Editing a minibinder against a LytTR family DNA-binding domain

The target, a LytTR family transcriptional regulator DNA-binding domain-containing protein from Aquirufa antheringensis: MFVKDGFLFNRMSLRIKINDILWIKGLGNYSILILKNGRTYTSSRTLKVFELLLKEHGFIRPSKFSLVNLAYVIMPSKTPVSILQLKPTLEKIPVSRRRHAEIANLLLQYNS

The starting binder, a 90-residue minibinder: SPEALEEARLARKMRRHIADFRRYARKAGVGTPGEIEAAIRVLRQIPMVDPPGVPDEEEEENEDEEDDNGYTVLSAFADFIRELIAQAAQ

Modelled complex:
Amino acid sequence: MFVKDGFLFNRMSLRIKINDILWIKGLGNYSILILKNGRTYTSSRTLKVFELLLKEHGFIRPSKFSLVNLAYVIMPSKTPVSILQLKPTLEKIPVSRRRHAEIANLLLQYNS
Amino acid sequence: SPEALEEARLARKMRRHIADFRRYARKAGVGTPGEIEAAIRVLRQIPMVDPPGVPDEEEEENEDEEDDNGYTVLSAFADFIRELIAQAAQ
Repeated sequence: MFVKDGFLFNRMSLRIKINDILWIKGLGNYSILILKNGRTYTSSRTLKVFELLLKEHGFIRPSKFSLVNLAYVIMPSKTPVSILQLKPTLEKIPVSRRRHAEIANLLLQYNS
Repeated sequence: SPEALEEARLARKMRRHIADFRRYARKAGVGTPGEIEAAIRVLRQIPMVDPPGVPDEEEEENEDEEDDNGYTVLSAFADFIRELIAQAAQ
């Protein structure tokens, strides 16, 4: 169940807060939620489903393989923005060429 | 019952996932047959965190296309298969 600030999975006695999600990895028709504490959860929902659900929660889509929480992005120092680096893990997330302008614009908006 | 329908949905998805897992393991040349079967046992045990209320949609119609950095669905699956093989060995 999607609730105010996260996902609730009653059968698993599990709550995943949106702010705890670092990024989500796409695996074709699967997704892997990667939390800032290093925990992972596997979903049979596509990355597009998560993109839709998290649309208003500061997630951006740098490629078909990743959905990233902007709160954890280290602001890049050079252009074009071809890689995003995430704070706690220093994970490097590639940005597809066709998305360079869109991602750069979203980063500028987030900082203003 | 709604619970029975959801359980049937999950079962169908798991069967498809296992078929894909075997197919991509063969294509990528990752793992021995024994390692792949052990990894499938791990895969079957993974509880899925599947938000309700939104229909499943395919991410890509052409799964063999690579991104700008050479990543493909096959590359992503190969990494996942290696992770599950490692988990099964613990």

The binder meets the target with two helices and a long loop. Its first helix lies against target Tyr30 and Ser44, and its third covers target Leu27 and Tyr30. The loop runs along the target strand from Tyr41 to Ser43, passes a hydrophobic patch around Phe50 and Leu53, and reaches Phe65 and Arg97.

None of these binders has been made or tested, so every structure and outcome here is computed. Each step edits the binder, starting from the best design so far.

1. The first edit is p.Glu63Gly, at a loop glutamate with no lasting hold on the target. Taken alone, this variant may well bind as tightly as the starting design in the prediction, and it is set aside. The glycine finds no partner either, though binder Phe77 gains contact with target Gly28. Removing an unengaged side chain apparently costs little.

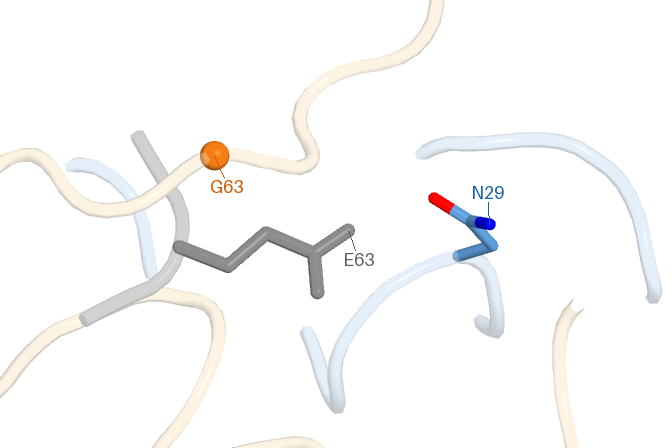
Close-up of p.Glu63Gly near target Asn29, with the old side chain gray, the new one orange and target residues blue. Throughout, dashed lines are the polar contacts of just the one model drawn; some don't hold up in repeat predictions, and the text doesn't count them.

2. Next is p.Glu60Gly, at another loop glutamate without a stable partner. The variant is predicted to bind the target better and becomes the best design so far. Gly60 only grazes target Asn29, while binder Lys13 gains a hydrogen bond to target Ser44 and several loop contacts reshuffle. Glycine's flexibility may help the loop settle at this spot, but the contacts give no clear explanation.

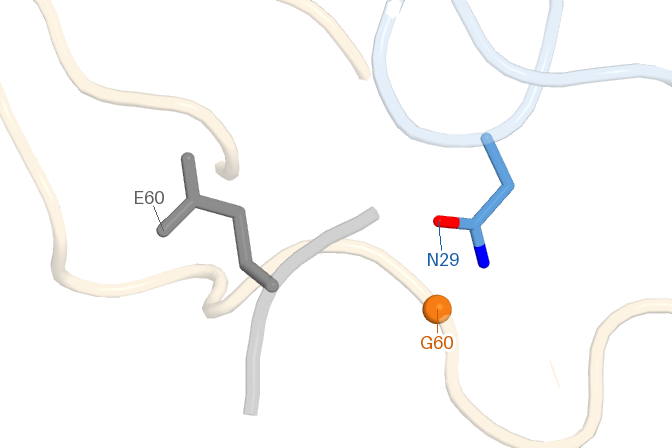
Close-up of p.Glu60Gly near target Asn29, with the old binder laid onto the new pose.

3. The edit p.Tyr71Arg replaces a loop tyrosine that rests against target Phe65. Introduced into this binder, it is a predicted improvement and is carried forward. Arg71 also lies against Phe65, and elsewhere binder Glu3 reaches target Met12 while two hydrogen bonds from the first helix disappear. Arginine can stack on an aromatic ring, but so can tyrosine, so the source of the gain is unclear.

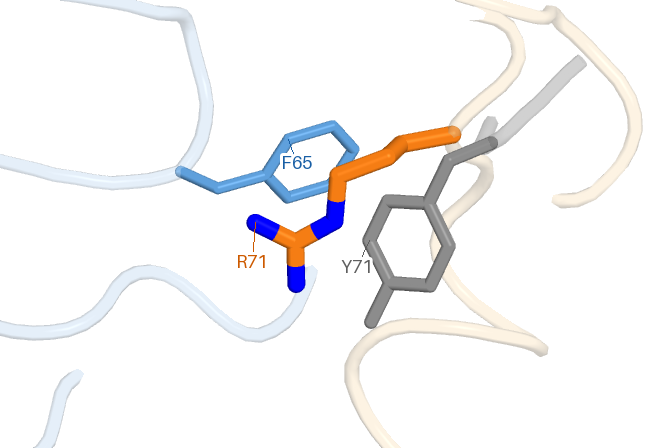
Close-up of p.Tyr71Arg with target Phe65.

4. The edit p.Val54Ile changes a loop valine that touches target Arg45 and Val49 and hydrogen-bonds to Arg45 through its backbone. It is expected to lower affinity sharply and is dropped. The variant cannot be placed on the target reliably, leaving no contacts to explain why one extra carbon should matter so much.

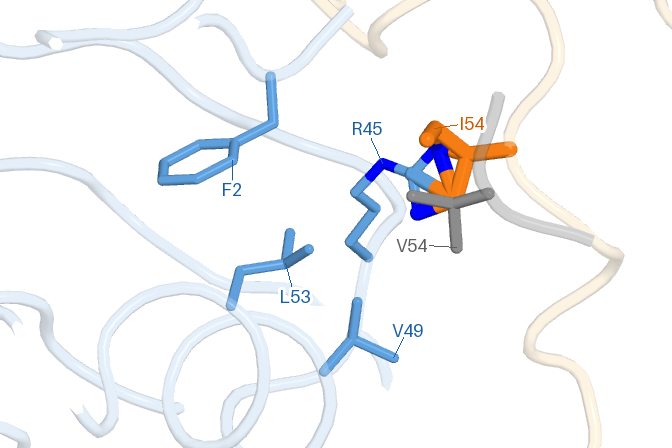
Close-up of p.Val54Ile with target Phe2, Arg45, Val49 and Leu53.

5. In the first helix, p.Arg16Glu reverses the charge of a residue whose backbone hydrogen-bonds to target Tyr30. The modelled variant may well bind as tightly as the best design so far, which stays in place. Glu16 just brushes Tyr30, and binder Asp20 loses its bond to that residue, but the backbone of binder Lys13 gains one. Charge at position 16 seems unimportant.

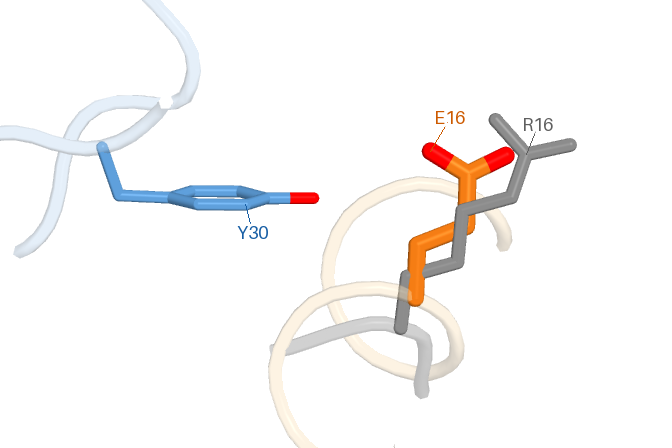
Close-up of p.Arg16Glu with target Tyr30.

6. In the third helix, p.Val73Leu enlarges a side chain that sits against target Gly28. The variant is predicted to bind about as well and is not kept. Leu73 touches target Leu27 as well as Gly28, so there seems to be room for a longer hydrophobic residue but little reward.

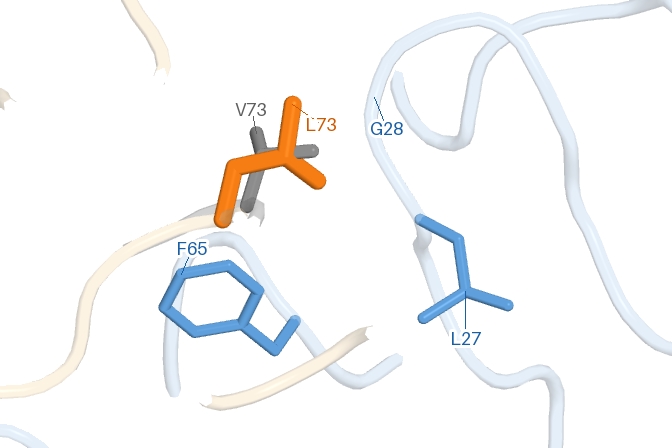
Close-up of p.Val73Leu with target Leu27, Gly28 and Phe65.

7. The edit p.His17Gln alters a first-helix histidine that lies against target Tyr30 and Thr42, bonding to Tyr30 through its backbone and to Thr42 through its side chain. It is a large predicted setback and is discarded. The binder adopts a different pose, with Gln17 still on Tyr30 but bonded to the backbone of target Asn29 and Ser44. Contact with Thr42 is gone, suggesting that a flexible polar amide fills this spot less well than the ring.

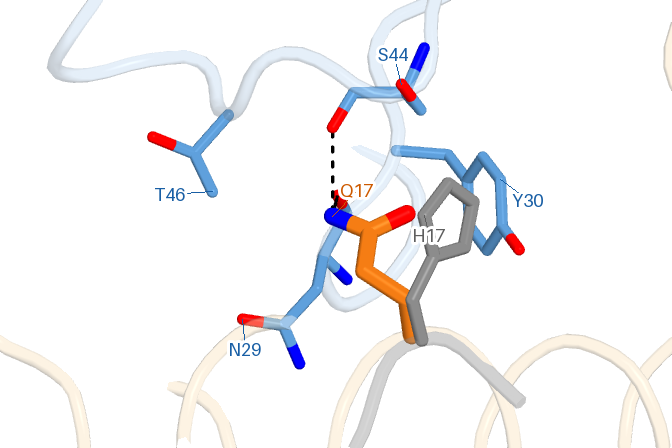
Close-up of p.His17Gln with target Asn29, Tyr30, Ser44 and Thr46, the old binder laid onto the new pose.

8. The edit p.Asp68Gln lengthens and neutralizes a loop aspartate that nestles against target Ser96, Arg97 and Arg98 and hydrogen-bonds to the backbone of both arginines. It is expected to lower affinity, so the aspartate stays. Gln68 touches only Arg98 and makes neither bond. The longer side chain probably cannot position its polar tip against that backbone.

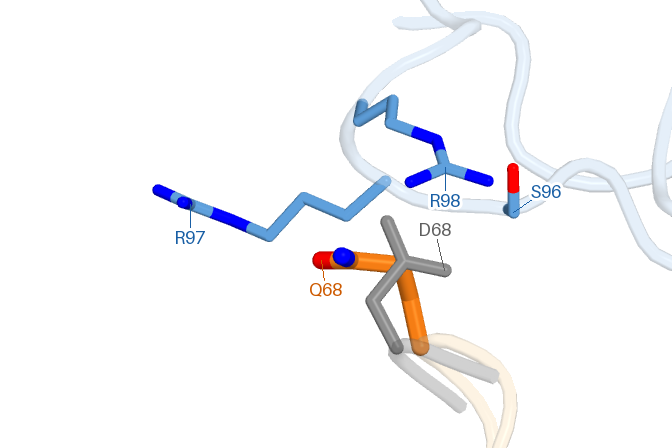
Close-up of p.Asp68Gln with target Ser96, Arg97 and Arg98.

9. The edit p.Glu59Arg flips the charge of a loop residue that currently has no consistent contact. By prediction, the variant may well match the best design so far, and it is left behind. Arg59 reaches target Asn29 and hydrogen-bonds to Tyr30, while binder Asp50 gains a salt bridge with target Arg45. Tying down a mobile side chain may cost as much as these contacts return.

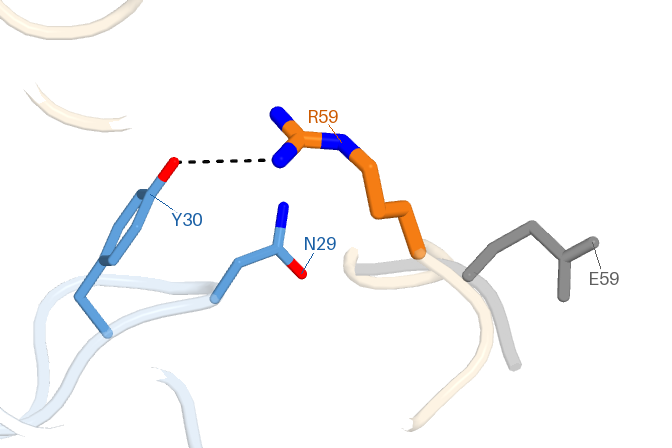
Close-up of p.Glu59Arg with target Asn29 and Tyr30.

10. This step combines p.Arg9Asp, p.Asp20Ser and p.Asp68Ala. Binder Arg9 sits near the like-charged target Arg45, Asp20 touches and hydrogen-bonds to target Tyr30, and Asp68 grips the backbone of target Arg97 and Arg98. The variant is predicted to bind far worse and is dropped. The pose shifts: Asp9 has no partner, Ser20 skims target Asn29, and Ala68 moves to target Ser82. Losing two polar anchors plausibly outweighs any relief from repulsion, though no single edit can be blamed.

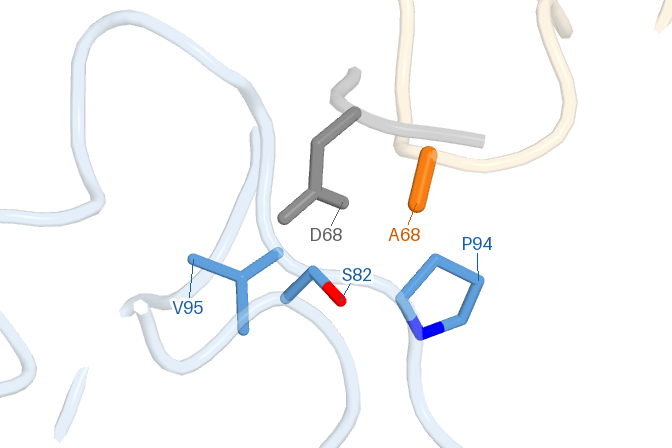
Close-up of p.Asp68Ala with target Ser82, Pro94 and Val95, the old binder laid onto the new pose.

11. This step combines p.Glu3Asp, p.His17Leu and p.Asn69Asp. Binder Glu3 touches target Met12, His17 touches and bonds to target Tyr30 and Thr42, and Asn69 bonds to the backbone of target Val95. Together they are a predicted improvement, giving a new best design so far. Asp3 stays on Met12 and forms a salt bridge with target Arg11, Asp69 forms one with target Arg97, and Leu17 covers Tyr30 and Thr42 without hydrogen bonds. The charge pairs and the nonpolar fit could each contribute, and their effects cannot be separated.

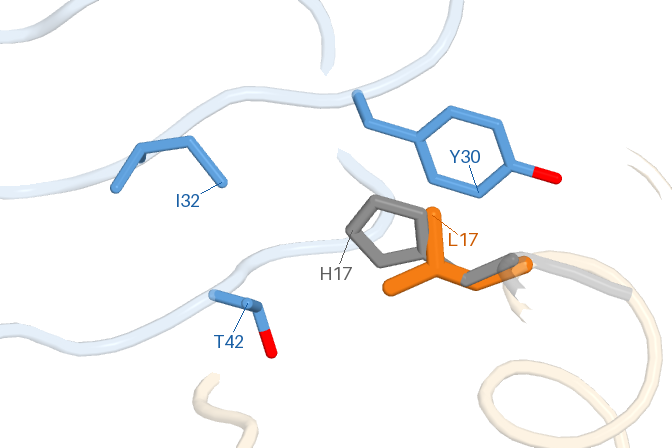
Close-up of p.His17Leu with target Tyr30, Ile32 and Thr42.

12. The edit p.Arg71Lys swaps an arginine that now hydrogen-bonds to target Ser63 and lies against Phe65 and Pro94. It is expected to leave affinity intact, and the arginine is retained. Lys71 holds on to Phe65 alone, suggesting that the other two contacts are dispensable.

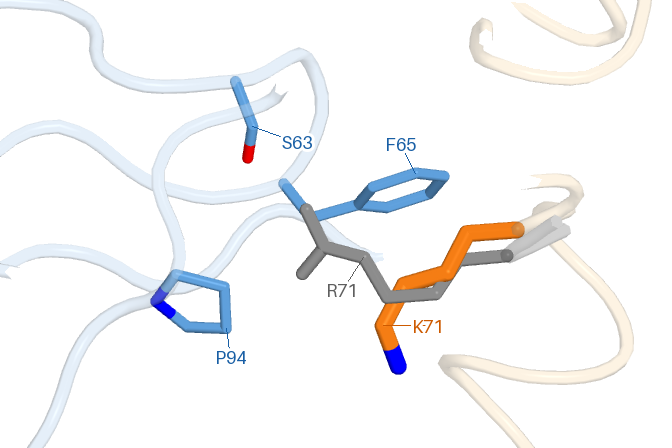
Close-up of p.Arg71Lys with target Ser63, Phe65 and Pro94.

13. This step combines p.Pro47Trp, p.Met48Leu and p.Arg71Met. Binder Pro47 touches target Tyr41 and pairs backbone to backbone with Thr42, Met48 rests on target Thr42 and Ser43, and Arg71 meets target Ser63, Phe65 and Pro94. The modelled variant may well bind far less tightly than the best design so far, and it is discarded. In a different pose, Trp47 bonds to target Ser44, Leu48 grazes target Met12, and Met71 is disengaged. Disrupted pairing with the target strand is a likely cause, but the edits share the result.

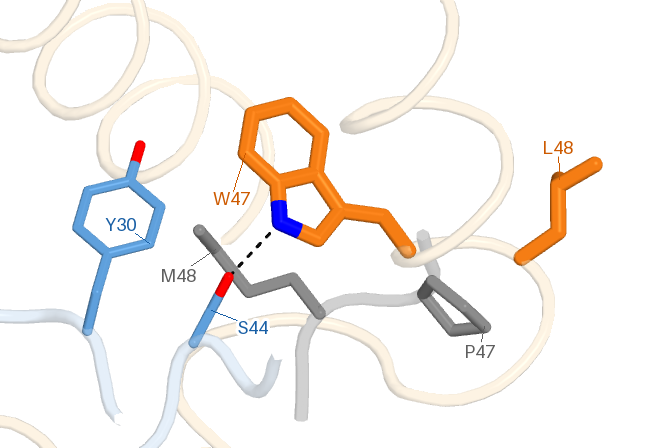
Close-up of p.Pro47Trp and p.Met48Leu with target Tyr30 and Ser44, the old binder laid onto the new pose.

14. The edit p.Glu6Arg reverses the charge of a first-helix residue touching target Arg11 and Met12. The variant is predicted to bind about as well and is not adopted. Arg6 stays against Arg11 despite their like charges, and binder Pro2 loses its backbone bond to that arginine. Surrounding water may soften the repulsion.

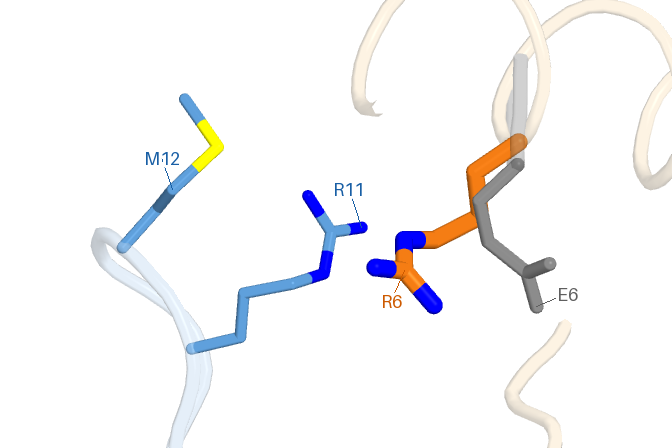
Close-up of p.Glu6Arg with target Arg11 and Met12.

15. The edit p.Val54Ala trims the valine that touches target Arg45 and Val49 and bonds to Arg45 through its backbone. It is a neutral change for predicted binding, and valine stays. Ala54 retains only a faint contact with Val49, so the valine's contacts seem to contribute little.

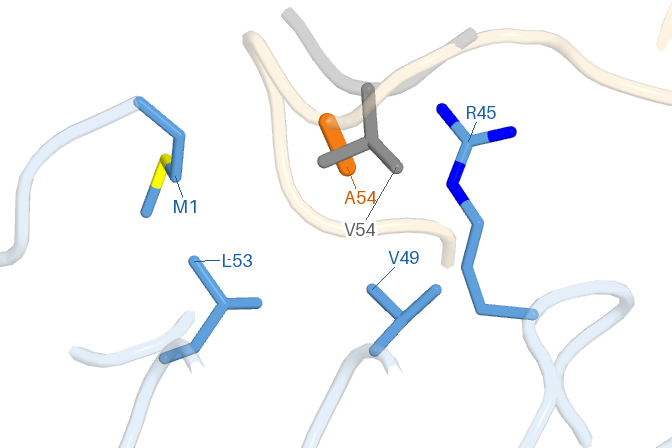
Close-up of p.Val54Ala with target Met1, Arg45, Val49 and Leu53.

16. This step combines p.Pro51Ile, p.Glu59Ser and p.Ala76Trp. Binder Pro51 sits against target Arg45, Phe50 and Leu53, with a backbone bond to Arg45; Glu59 brushes target Asn29; and Ala76 touches target Phe65. The set is expected to lower affinity and is dropped. Ile51 keeps the proline's contacts and adds target Phe2, Ser59 skims target Thr46, and Trp76 adds target Lys25. However, binder Asp3 loses its salt bridge to target Arg11, and Pro47 loses a bond to target Thr42. Extra bulk or lost proline rigidity may unsettle the wider fit.

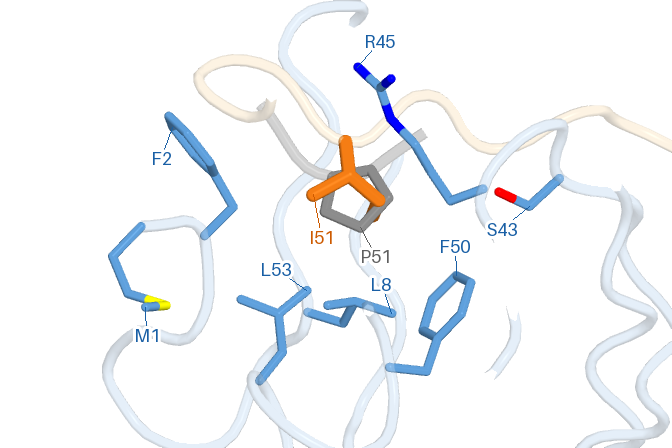
Close-up of p.Pro51Ile with target Met1, Phe2, Arg45, Phe50 and Leu53.

17. This step combines p.Arg16His, p.Ile46Ser and p.Arg71Tyr. Binder Arg16 grazes target Tyr30, Ile46 lies on target Tyr41 and Thr42, and Arg71 meets target Ser63, Phe65 and Pro94. In the prediction, the variant may well bind as tightly as the best design so far, which stands. The His16 backbone bonds to Tyr30, Ser46 bonds to target Thr40 and Thr42, and Tyr71 keeps only Phe65. New polar contacts may offset giving up the isoleucine and the arginine preferred in step 3.

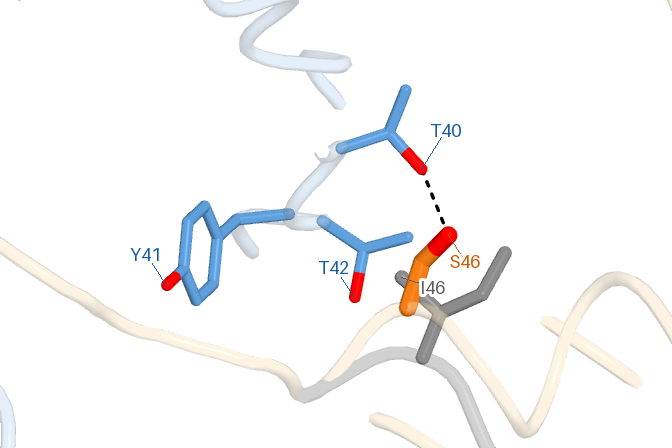
Close-up of p.Ile46Ser with target Thr40, Tyr41 and Thr42.

18. The edit p.Asp68Ser shortens the aspartate that touches target Ser96 and Arg97 and bonds to the backbone of Arg97 and Arg98. The variant is predicted to bind about as well, and aspartate remains. Ser68 preserves both bonds to the target backbone. Since the variants with glutamine or alanine lose them, a short hydrogen-bonding side chain appears to matter more than negative charge.

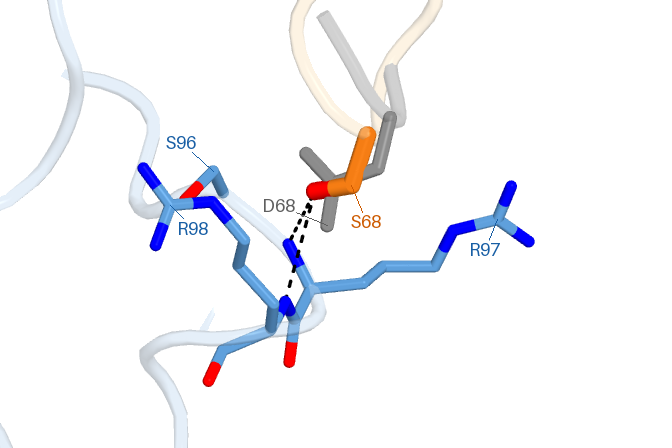
Close-up of p.Asp68Ser with target Ser96, Arg97 and Arg98.

19. The edit p.Val54Leu enlarges the valine beside target Arg45 and Val49. It is a neutral change for predicted binding and is not kept. Leu54 lightly touches those two residues and target Leu53. With both alanine and leucine tolerated, size alone cannot explain the isoleucine result.

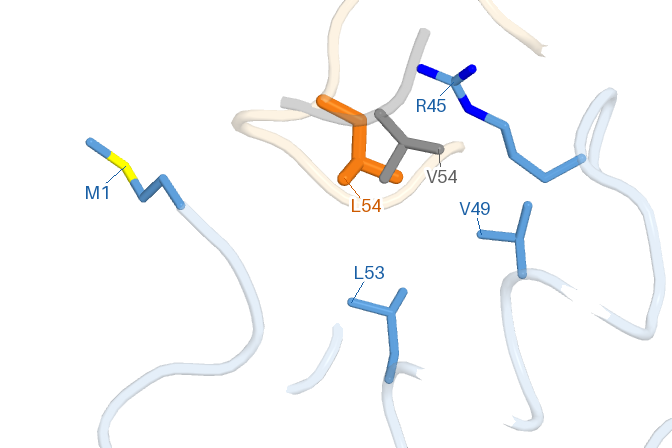
Close-up of p.Val54Leu with target Met1, Arg45, Val49 and Leu53.

The best design overall comes from step 11 and carries p.Glu3Asp, p.His17Leu, p.Glu60Gly, p.Asn69Asp and p.Tyr71Arg. It is predicted to bind far better than the start, with a confidently modelled interface.

Its sequence: SPDALEEARLARKMRRLIADFRRYARKAGVGTPGEIEAAIRVLRQIPMVDPPGVPDEEEGENEDEEDDDGRTVLSAFADFIRELIAQAAQ

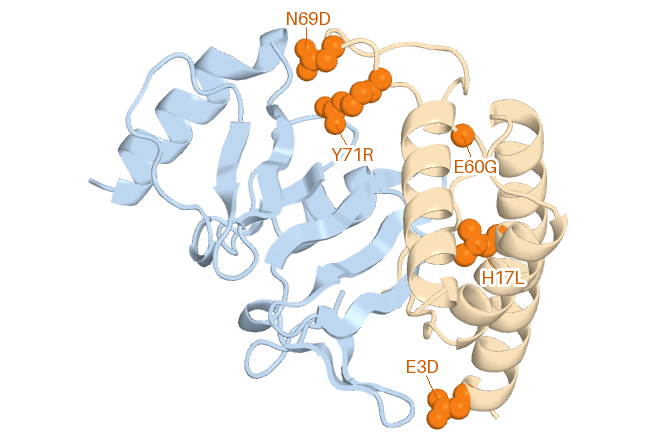
The whole final complex, with the target pale blue, the binder pale orange and side chains that differ from the start as orange spheres.

What does this target want? The predictions favor a binder loop whose Pro47 and Val49 pair with the backbone of target Thr42, followed by Asp50 bonding to target Ser43 and Ser44, and Pro51 against target Phe50 and Leu53. Binder position 17 suits a side chain that covers target Tyr30 and Thr42, as leucine does, with Asp20 bonding to Tyr30 nearby. Binder Phe77 and Phe80, never varied, cover target Leu27.

They also favor a short polar residue, aspartate or serine, at binder position 68 for the backbone of target Arg97 and Arg98. Arginine or lysine suits position 71 beside target Phe65, and glycine suits position 60. Aspartates at 3 and 69 complement target Arg11 and Arg97, although their benefit is seen only together with Leu17.

The predictions disfavor glutamine at binder positions 17 and 68 and isoleucine at 54, and they urge caution with edit combinations that replace Pro47 or Pro51 or remove both Asp20 and Asp68. Charge reversals at 6, 16 and 59 make little predicted difference, and added contacts alone are no guarantee of a better design.